# Shaping a Helical Minibinder Against Thioredoxin

The starting design is a 64-residue minibinder that lays two helices against a thioredoxin from Actinomycetota. All structures and binding outcomes described here are computed, not measured.

Target sequence: MGANTVAVTDTTFKDAVLGADKPVLVDFWATWCGPCRMVAPVLEEIARDHADKLTVAKLDVDESPSTARDFQIMSIPTMILFDKGQPVKTIVGAKGKAALLRELDSIVGQSA

Starting design: DKSDRERLEYKRDLIRHQYRKIKRGAKKGKPSVEDVEQFISLVIAFIKFVIKVIRKRLRRRLNQ

The two are predicted to dock like this:
């Protein structure tokens, strides 16, 4: 758990993600998932660099299986971008920072 | 209990999906050690949770 990301669970998801004022990128992960651990520092950098436009949340699927099942998370890591309470983009698999930022371009914008 | 069943069912579904992913990769000539390693880790996590659930149910039965 990093300094710039926030943990969400089955009990907090509605308010923290669906009710959020800013877009929320939710990372679905588990402790047994090696690629999930490789993505974590990239997500911390993105959360730090774009805190004014985006919240990055992390959901442990072992702790919170109901939300993971509701959004049909069949493999991890999977990230879903929520905007105004709606899932607007799904990113499957571990990706580098540039690839993730490209996926998130509509929210964080192009930076030169 | 209901929470345990949901966790078991979800892990089972993840295992099935990961197995199918490995088979698809192998059929296409692109086997992945990382995918196999993740499968093994997931199966171990599943077995550990099954044991936990069995121990919980046994304690409840002995207390009835």
């Amino acid at each position: 758990m990093g300094a710039n990301t926030v943990a969400v669970t089955d009990t907090t998801f509605k308010d923290a993600v669906l009710g959020a004022d800013k877009p929320v990128l939710v990372d679905f992960w588990a402790t047994w998932c090696g690629p999930c651990r490789m993505v974590a520092p990239v997500l911390e950098e993105i959360a730090r660099d774009h805190a004014d436009k985006l919240t990055v949340a992390k959901l442990d699927v072992d702790e919170s299986p109901s939300t993971a099942r509701d959004f049909q998370i069949m493999s991890i890591p999977t990230m879903i971008l929520f905007d105004k309470g709606q899932p607007v983009k799904t990113i499957v698999g571990a990706k580098g920072k540039a690839a993730l930022l490209r996926e998130l371009d509509s929210i964080v914008g192009q930076s030169a | 209990d209901k929470s345990d069943r949901e966790r078991l069912e979800y892990k089972r579904d993840l295992i099935r999906h990961q197995y199918r992913k490995i088979k698809r990769g192998a059929k296409k000539g692109k086997p992945s050690v990382e995918d196999v390693e993740q499968f093994i880790s997931l199966v171990i996590a599943f077995i550990k949770f099954v044991i936990k659930v069995i121990r919980k149910r046994l304690r409840r039965r002995l207390n009835q």

Binder helix 1 runs along a helical stretch of the target, from Pro65 to Arg69, and reaches the neighbouring loops at target Asp62 and Met74. Binder helix 2 rests against target Trp32, another loop residue, and hydrogen-bonds to the backbone of target Ile76.

Each variant is made from, and compared with, the best design so far. Substitutions are always in the binder, and residues belong to the binder unless assigned to the target.

## The contact faces of the two helices

The variant p.Asp13Ala/p.Leu42Val ranks worse than the starting design. On helix 1, Asp13 grazes target Arg69 and Met74, whereas alanine keeps only the faint methionine contact. On helix 2, valine rests against target Trp32 as leucine does. These modest differences do not show which substitution is responsible.

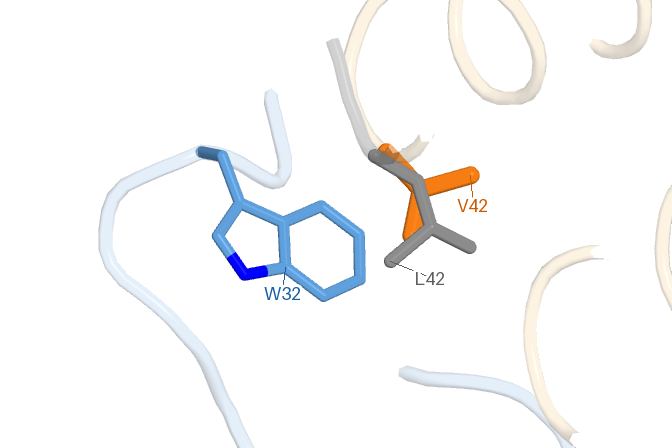
Close-up of p.Leu42Val beside target Trp32, with the old side chain in gray, the new one in orange and the target in blue. Here and below, any dashes link polar atoms that lie close in one sampled model; the description keeps to bonds found in a majority of the models.

With p.Arg7Tyr, the predicted loss is large. Arg7, on helix 1, hydrogen-bonds to the backbone of target Asp62 and Glu63 and lies against target Pro65. The tyrosine variant cannot be placed reliably. A rigid, neutral ring is probably a poor replacement for a flexible, positive hydrogen-bond donor beside this acidic stretch.

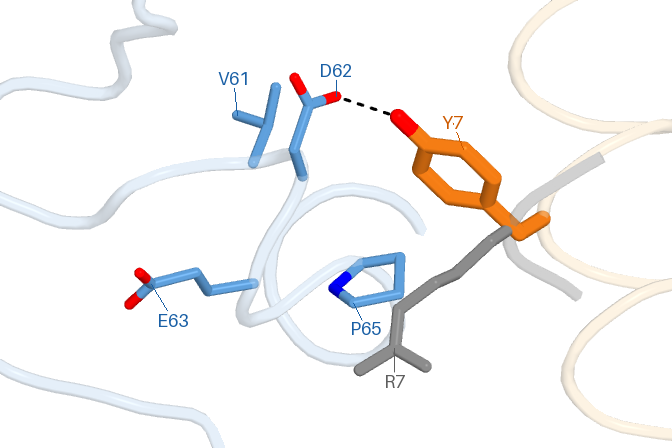
The substitution p.Arg7Tyr, with target Val61, Asp62, Glu63 and Pro65.

The pair p.Tyr10Arg/p.Ala45Asn is predicted to bind more weakly. Tyr10, on helix 1, nestles among target Val61, Pro65, Ala68 and Arg69 and hydrogen-bonds to the backbone of target Ile73. Ala45, on helix 2, meets target Trp32. Both substitutions bring polar groups to largely nonpolar contacts, a plausible cost, but the variant yields no dependable structure.

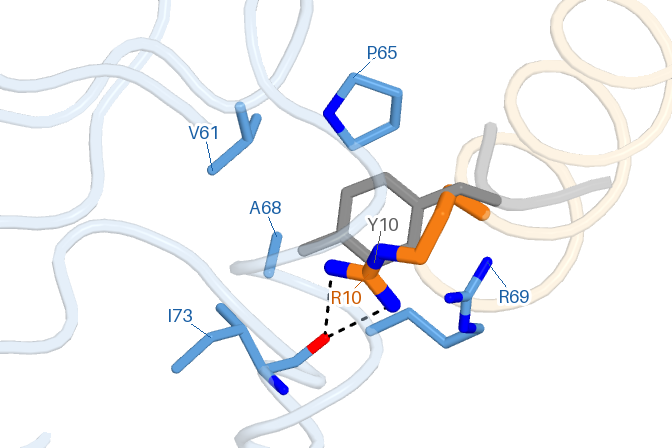
The substitution p.Tyr10Arg, with target Val61, Pro65, Ala68, Arg69 and Ile73.

The variant p.Leu14Ile/p.Leu42Val ranks better and becomes the best design so far. Leu14, on helix 1, presses against target Trp32 and Met74, while isoleucine only brushes these and target Ile73. Val42 keeps the tryptophan contact. Nearby, Asp13 now packs against target Met74, and Gln18 hydrogen-bonds to that residue's backbone. The two beta-branched side chains may let the helices settle differently, although neither is tested alone.

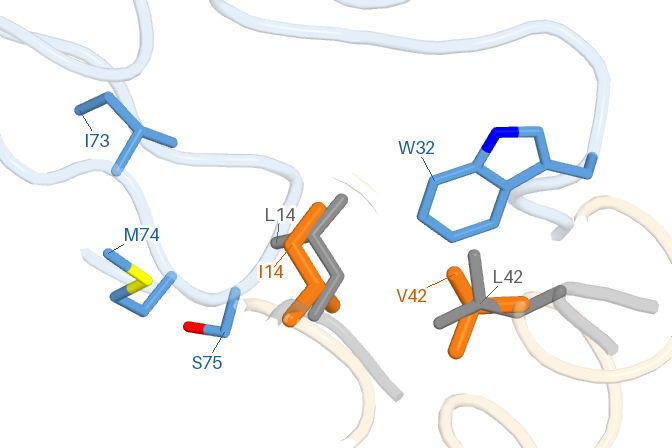
The substitutions p.Leu14Ile/p.Leu42Val, with target Trp32, Ile73, Met74 and Ser75.

## Helix 1 along target Asp62, Arg69 and Met74

The charge reversal p.Lys11Glu ranks far worse. Lys11 forms a salt bridge with target Asp62, and with glutamate no convincing binding arrangement emerges. The likely cause is that an attraction gives way to repulsion between carboxylates.

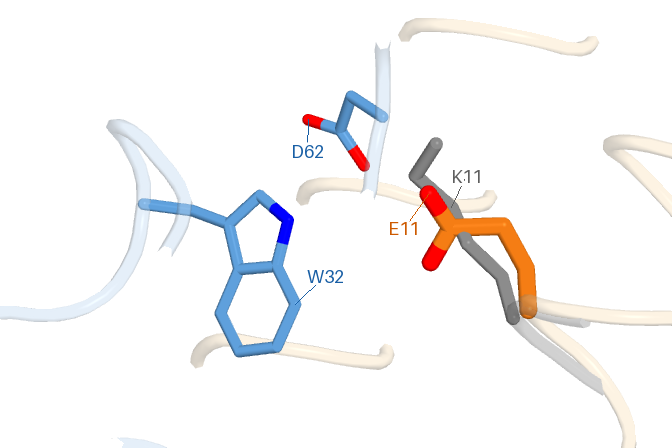
The p.Lys11Glu variant laid onto the earlier design's pose, with target Trp32 and Asp62.

For p.Tyr10Arg/p.Gln18Arg, binding is predicted to be much weaker. The substitutions remove the tyrosine's packing surface and the groups that hydrogen-bond to the backbone of target Ile73 and Met74. Where the arginines would sit is uncertain. A positive charge at position 10 may be unwelcome near target Arg69, but again a second substitution clouds the reading.

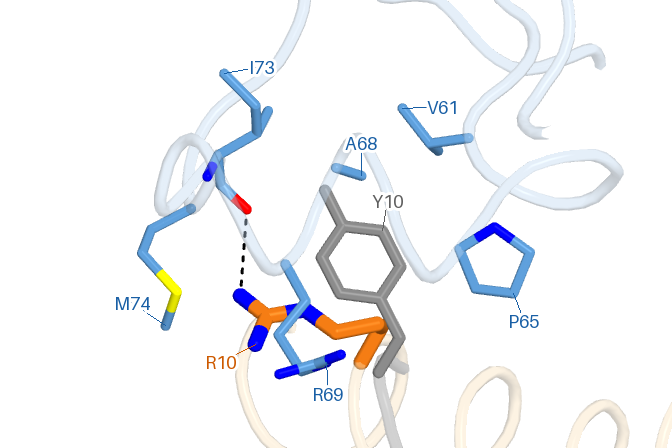
The substitution p.Tyr10Arg, with target Val61, Pro65, Ala68, Arg69, Ile73 and Met74.

Combining p.Glu9Tyr/p.Ile14Asp gives a large predicted loss. Glu9 forms a salt bridge with target Arg69, and Ile14 lies lightly against target Trp32, Ile73 and Met74. The variant has no trustworthy modelled position. Losing the ion pair, placing a carboxylate among hydrophobic groups, or both could account for this.

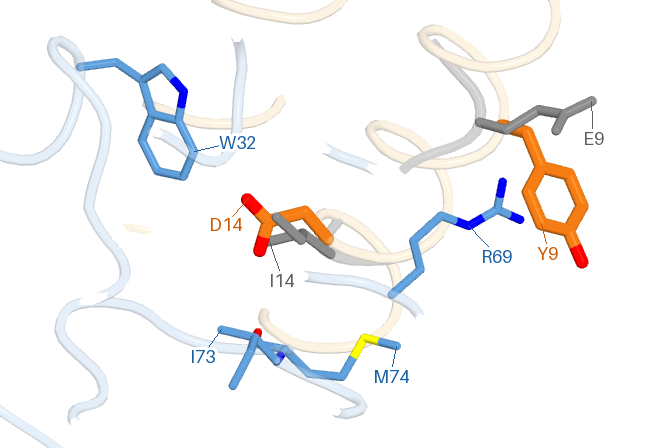
The p.Glu9Tyr/p.Ile14Asp variant laid onto the earlier design's pose, with target Trp32, Arg69, Ile73 and Met74.

## Target Trp32 and the polar rim

The conservative substitution p.Val42Ile ranks worse. Both side chains contact target Trp32, but in the variant Gln38 loses its packing against that ring and Gln18 loses its hydrogen bond to target Met74. The extra carbon may shift the binder enough to disturb both helices, outweighing the relief of a like-charge approach between Arg12 and target Arg69.

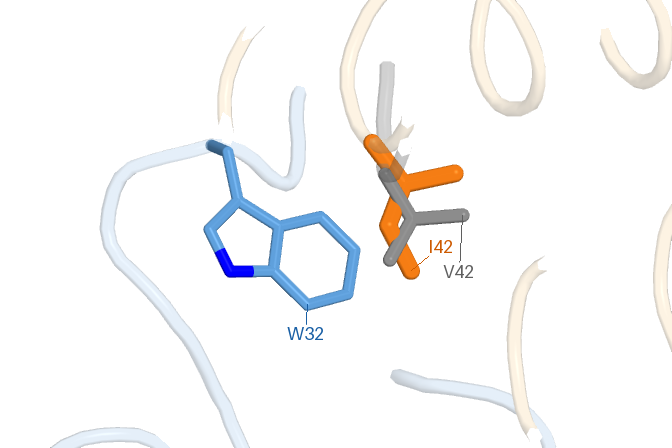
The substitution p.Val42Ile, with target Trp32.

The variant p.Glu6Val/p.Asp13Asn is predicted to bind more weakly. On helix 1, valine keeps Glu6's contact with target Pro65 but cannot reproduce its hydrogen bond to target Ser66. In the best design so far, Asp13 pairs with target Arg69 and packs against target Met74, whereas asparagine merely skims the methionine. The Gln18 hydrogen bond also disappears, so several lost polar contacts may share the cost.

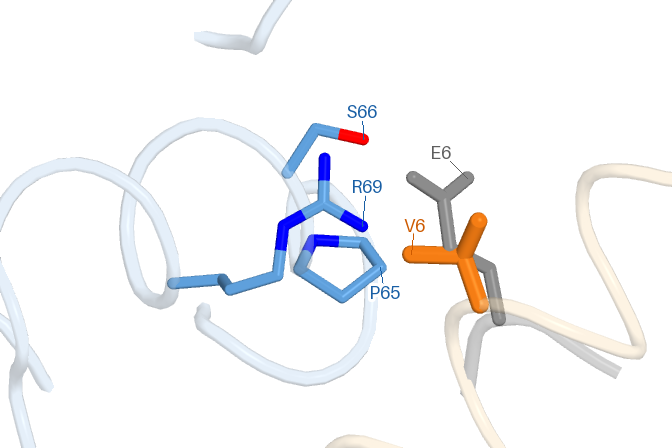
The substitution p.Glu6Val, with target Pro65, Ser66 and Arg69.

The substitution p.Lys11Leu brings a predicted gain and is carried forward. Leucine gives up the salt bridge to target Asp62 and packs against target Trp32. Arg7 takes over the pairing with that aspartate, in place of a hydrogen bond to its backbone. The binder thus seems to add hydrophobic contact while keeping the target's charge satisfied, which suggests that glutamate's problem here is its own charge more than the missing lysine.

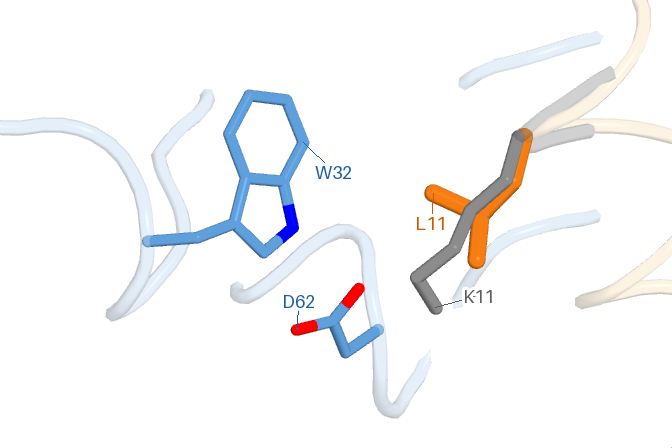
The substitution p.Lys11Leu, with target Trp32 and Asp62.

With p.Glu6Arg/p.Gln38Met, the ranking is essentially unchanged, and neither substitution is kept. Arginine removes a like-charge approach to target Asp10 but forfeits the hydrogen bond to target Ser66. On helix 2, Gln38 contacts target Trp32, Ser75 and Ile76, hydrogen-bonding to the backbone of the last, while methionine lies against target Trp32 and Pro35. The Gln18 hydrogen bond is lost too. Gains and losses may cancel.

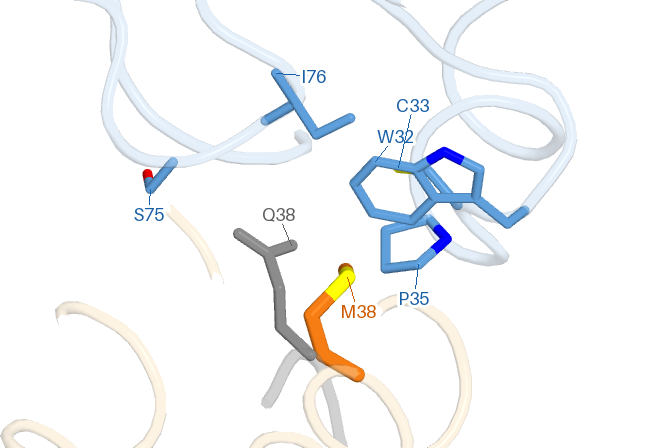
The substitution p.Gln38Met, with target Trp32, Cys33, Pro35, Ser75 and Ile76.

The pair p.His17Gln/p.Pro31Leu is predicted to bind more tightly, and both substitutions join the best design so far. Glutamine, on helix 1, rests on target Met74 just as histidine does. Position 31 lies in a loop and makes no lasting target contact with either side chain. Elsewhere, Ile14 loses contact with target Trp32. The contacts do not explain the improvement.

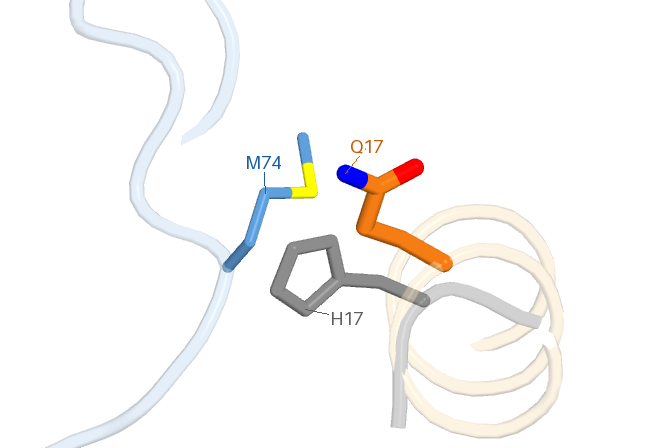
The substitution p.His17Gln, with target Met74.

The variant p.Ser41Gly/p.Arg61Lys ranks far worse. Both positions are on helix 2: residue 41 only grazes target Trp32 before and after, and residue 61 has no steady partner on the target. Ile14 even regains its tryptophan contact, so the interface offers no clear cause. Glycine's tendency to destabilize helices is one possibility.

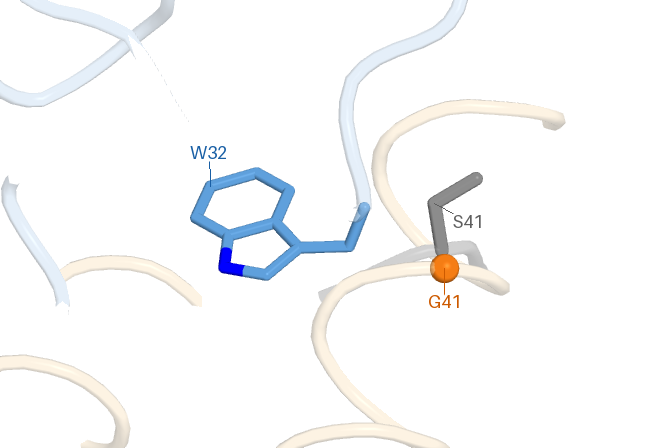
The substitution p.Ser41Gly, with target Trp32.

## The target's Pro65 helix and nearby loops

A predicted loss follows from p.Glu6Leu/p.Arg7Met. Leucine lies against target Pro65 and Ser66, and methionine against target Asp62 and Pro65. Neither can replace the polar interaction of its predecessor: Glu6's hydrogen bond to target Ser66 or Arg7's salt bridge to target Asp62. Nonpolar contact apparently fails to compensate.

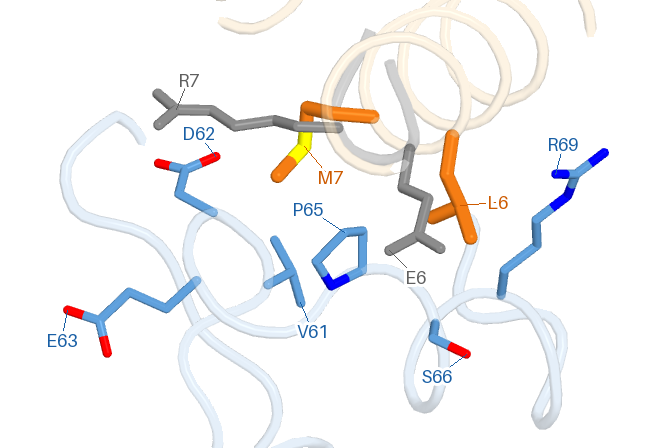
The substitutions p.Glu6Leu/p.Arg7Met, with target Val61, Asp62, Glu63, Pro65, Ser66 and Arg69.

The variant p.Tyr10Met/p.Ile14Trp is predicted to bind far more weakly. A flexible chain replaces the ring beside target Val61 and Pro65, and a bulky indole replaces the isoleucine on target Met74. No reliable complex results. Crowding at position 14 is a reasonable suspicion, although the methionine may contribute.

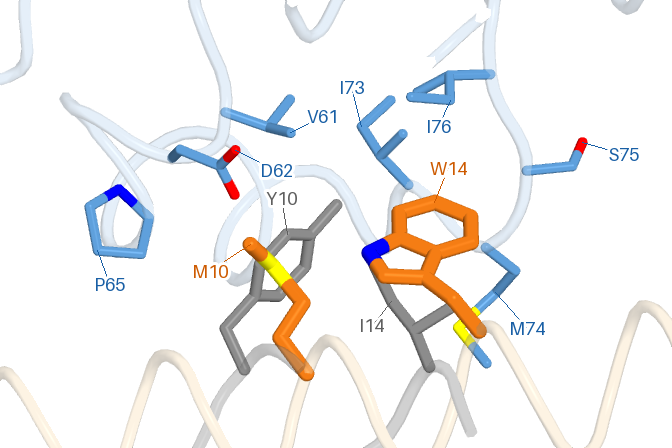
The substitutions p.Tyr10Met/p.Ile14Trp, with target Val61, Asp62, Pro65, Ile73, Met74, Ser75 and Ile76.

Shortening two side chains with p.Glu6Thr/p.Glu9Asp leaves the ranking about level, and the best design so far stands. Threonine trades Glu6's hydrogen bond for packing against target Pro65 and Ser66 and avoids the like charge of target Asp10. Aspartate scarcely reaches target Arg69, so Glu9's salt bridge is lost. New packing, including Arg7 against target Pro65, may offset this.

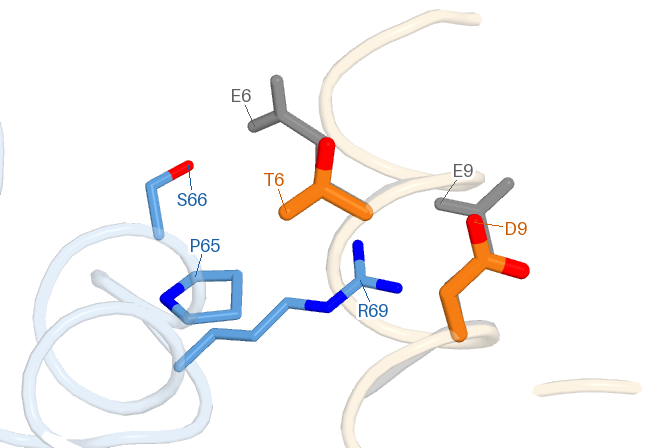
The substitutions p.Glu6Thr/p.Glu9Asp, with target Pro65, Ser66 and Arg69.

The single substitution p.Ala45Gly causes a large predicted loss. The alanine methyl group sits against target Trp32, and without it the binder's placement becomes uncertain. Glycine probably both removes a close hydrophobic contact and loosens helix 2.

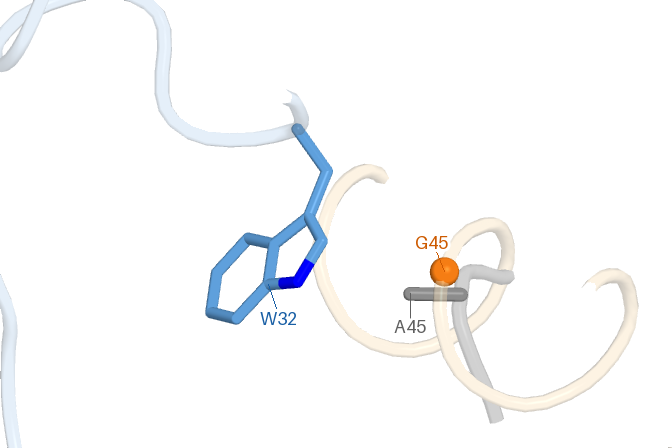
The substitution p.Ala45Gly, with target Trp32.

The single substitution p.Tyr10Val ranks better and is kept. Valine cannot hydrogen-bond to target Ile73, yet it retains the contacts with target Val61, Pro65, Ala68 and Arg69. Glu6 now packs against target Pro65, Ser66 and Arg69. Like-charge approaches to target Asp10 and Arg69 disappear, as does Asp13's salt bridge. A compact hydrophobic residue may seat helix 1 more snugly, and the tyrosine's hydrogen bond appears dispensable.

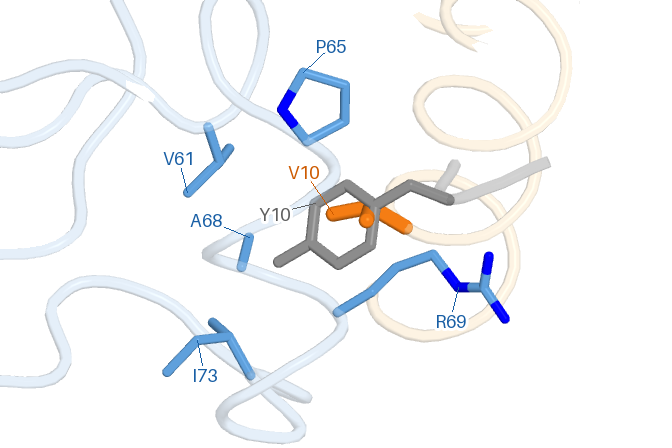
The substitution p.Tyr10Val, with target Val61, Pro65, Ala68, Arg69 and Ile73.

## The interface as a whole

The best design overall carries p.Tyr10Val/p.Lys11Leu/p.Leu14Ile/p.His17Gln/p.Pro31Leu/p.Leu42Val. It ranks far better than the starting design, and its interface is predicted with confidence.

Final design: DKSDRERLEVLRDIIRQQYRKIKRGAKKGKLSVEDVEQFISVVIAFIKFVIKVIRKRLRRRLNQ

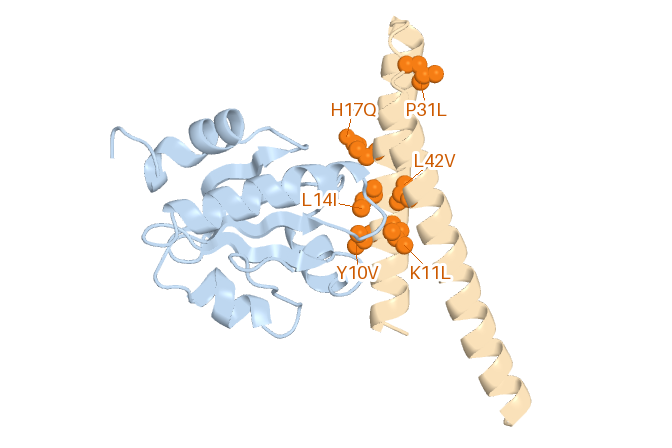
The whole final complex, with the target in pale blue, the binder in pale orange and side chains that differ from the start as orange spheres.

For this thioredoxin, the predictions favor a core of small to medium aliphatic side chains. Leu11, Ile14, Val42 and Ala45 gather around target Trp32, with Ser41 alongside, while Val10 fits the patch formed by target Val61, Pro65, Ala68 and Arg69. Asp13, Ile14 and Gln17 cover target Met74. Fit seems to matter more than bulk, since valine outranks tyrosine at position 10 and isoleucine at position 42.

Around that core, the favored design pairs Arg7 with target Asp62, pairs Glu6 and Glu9 with target Arg69, and hydrogen-bonds Gln38 to the backbone of target Ile76. Positions 6, 9 and 38 tolerate some paired substitutions, whereas both variants lacking Arg7 rank lower.

The predictions argue most directly against tyrosine at position 7, glutamate at 11 and glycine at 45. With less certainty, because the evidence comes from paired substitutions, they also disfavor arginine at 10, removal of the aspartate at 13, an acidic or very bulky residue at 14, and glycine at 41.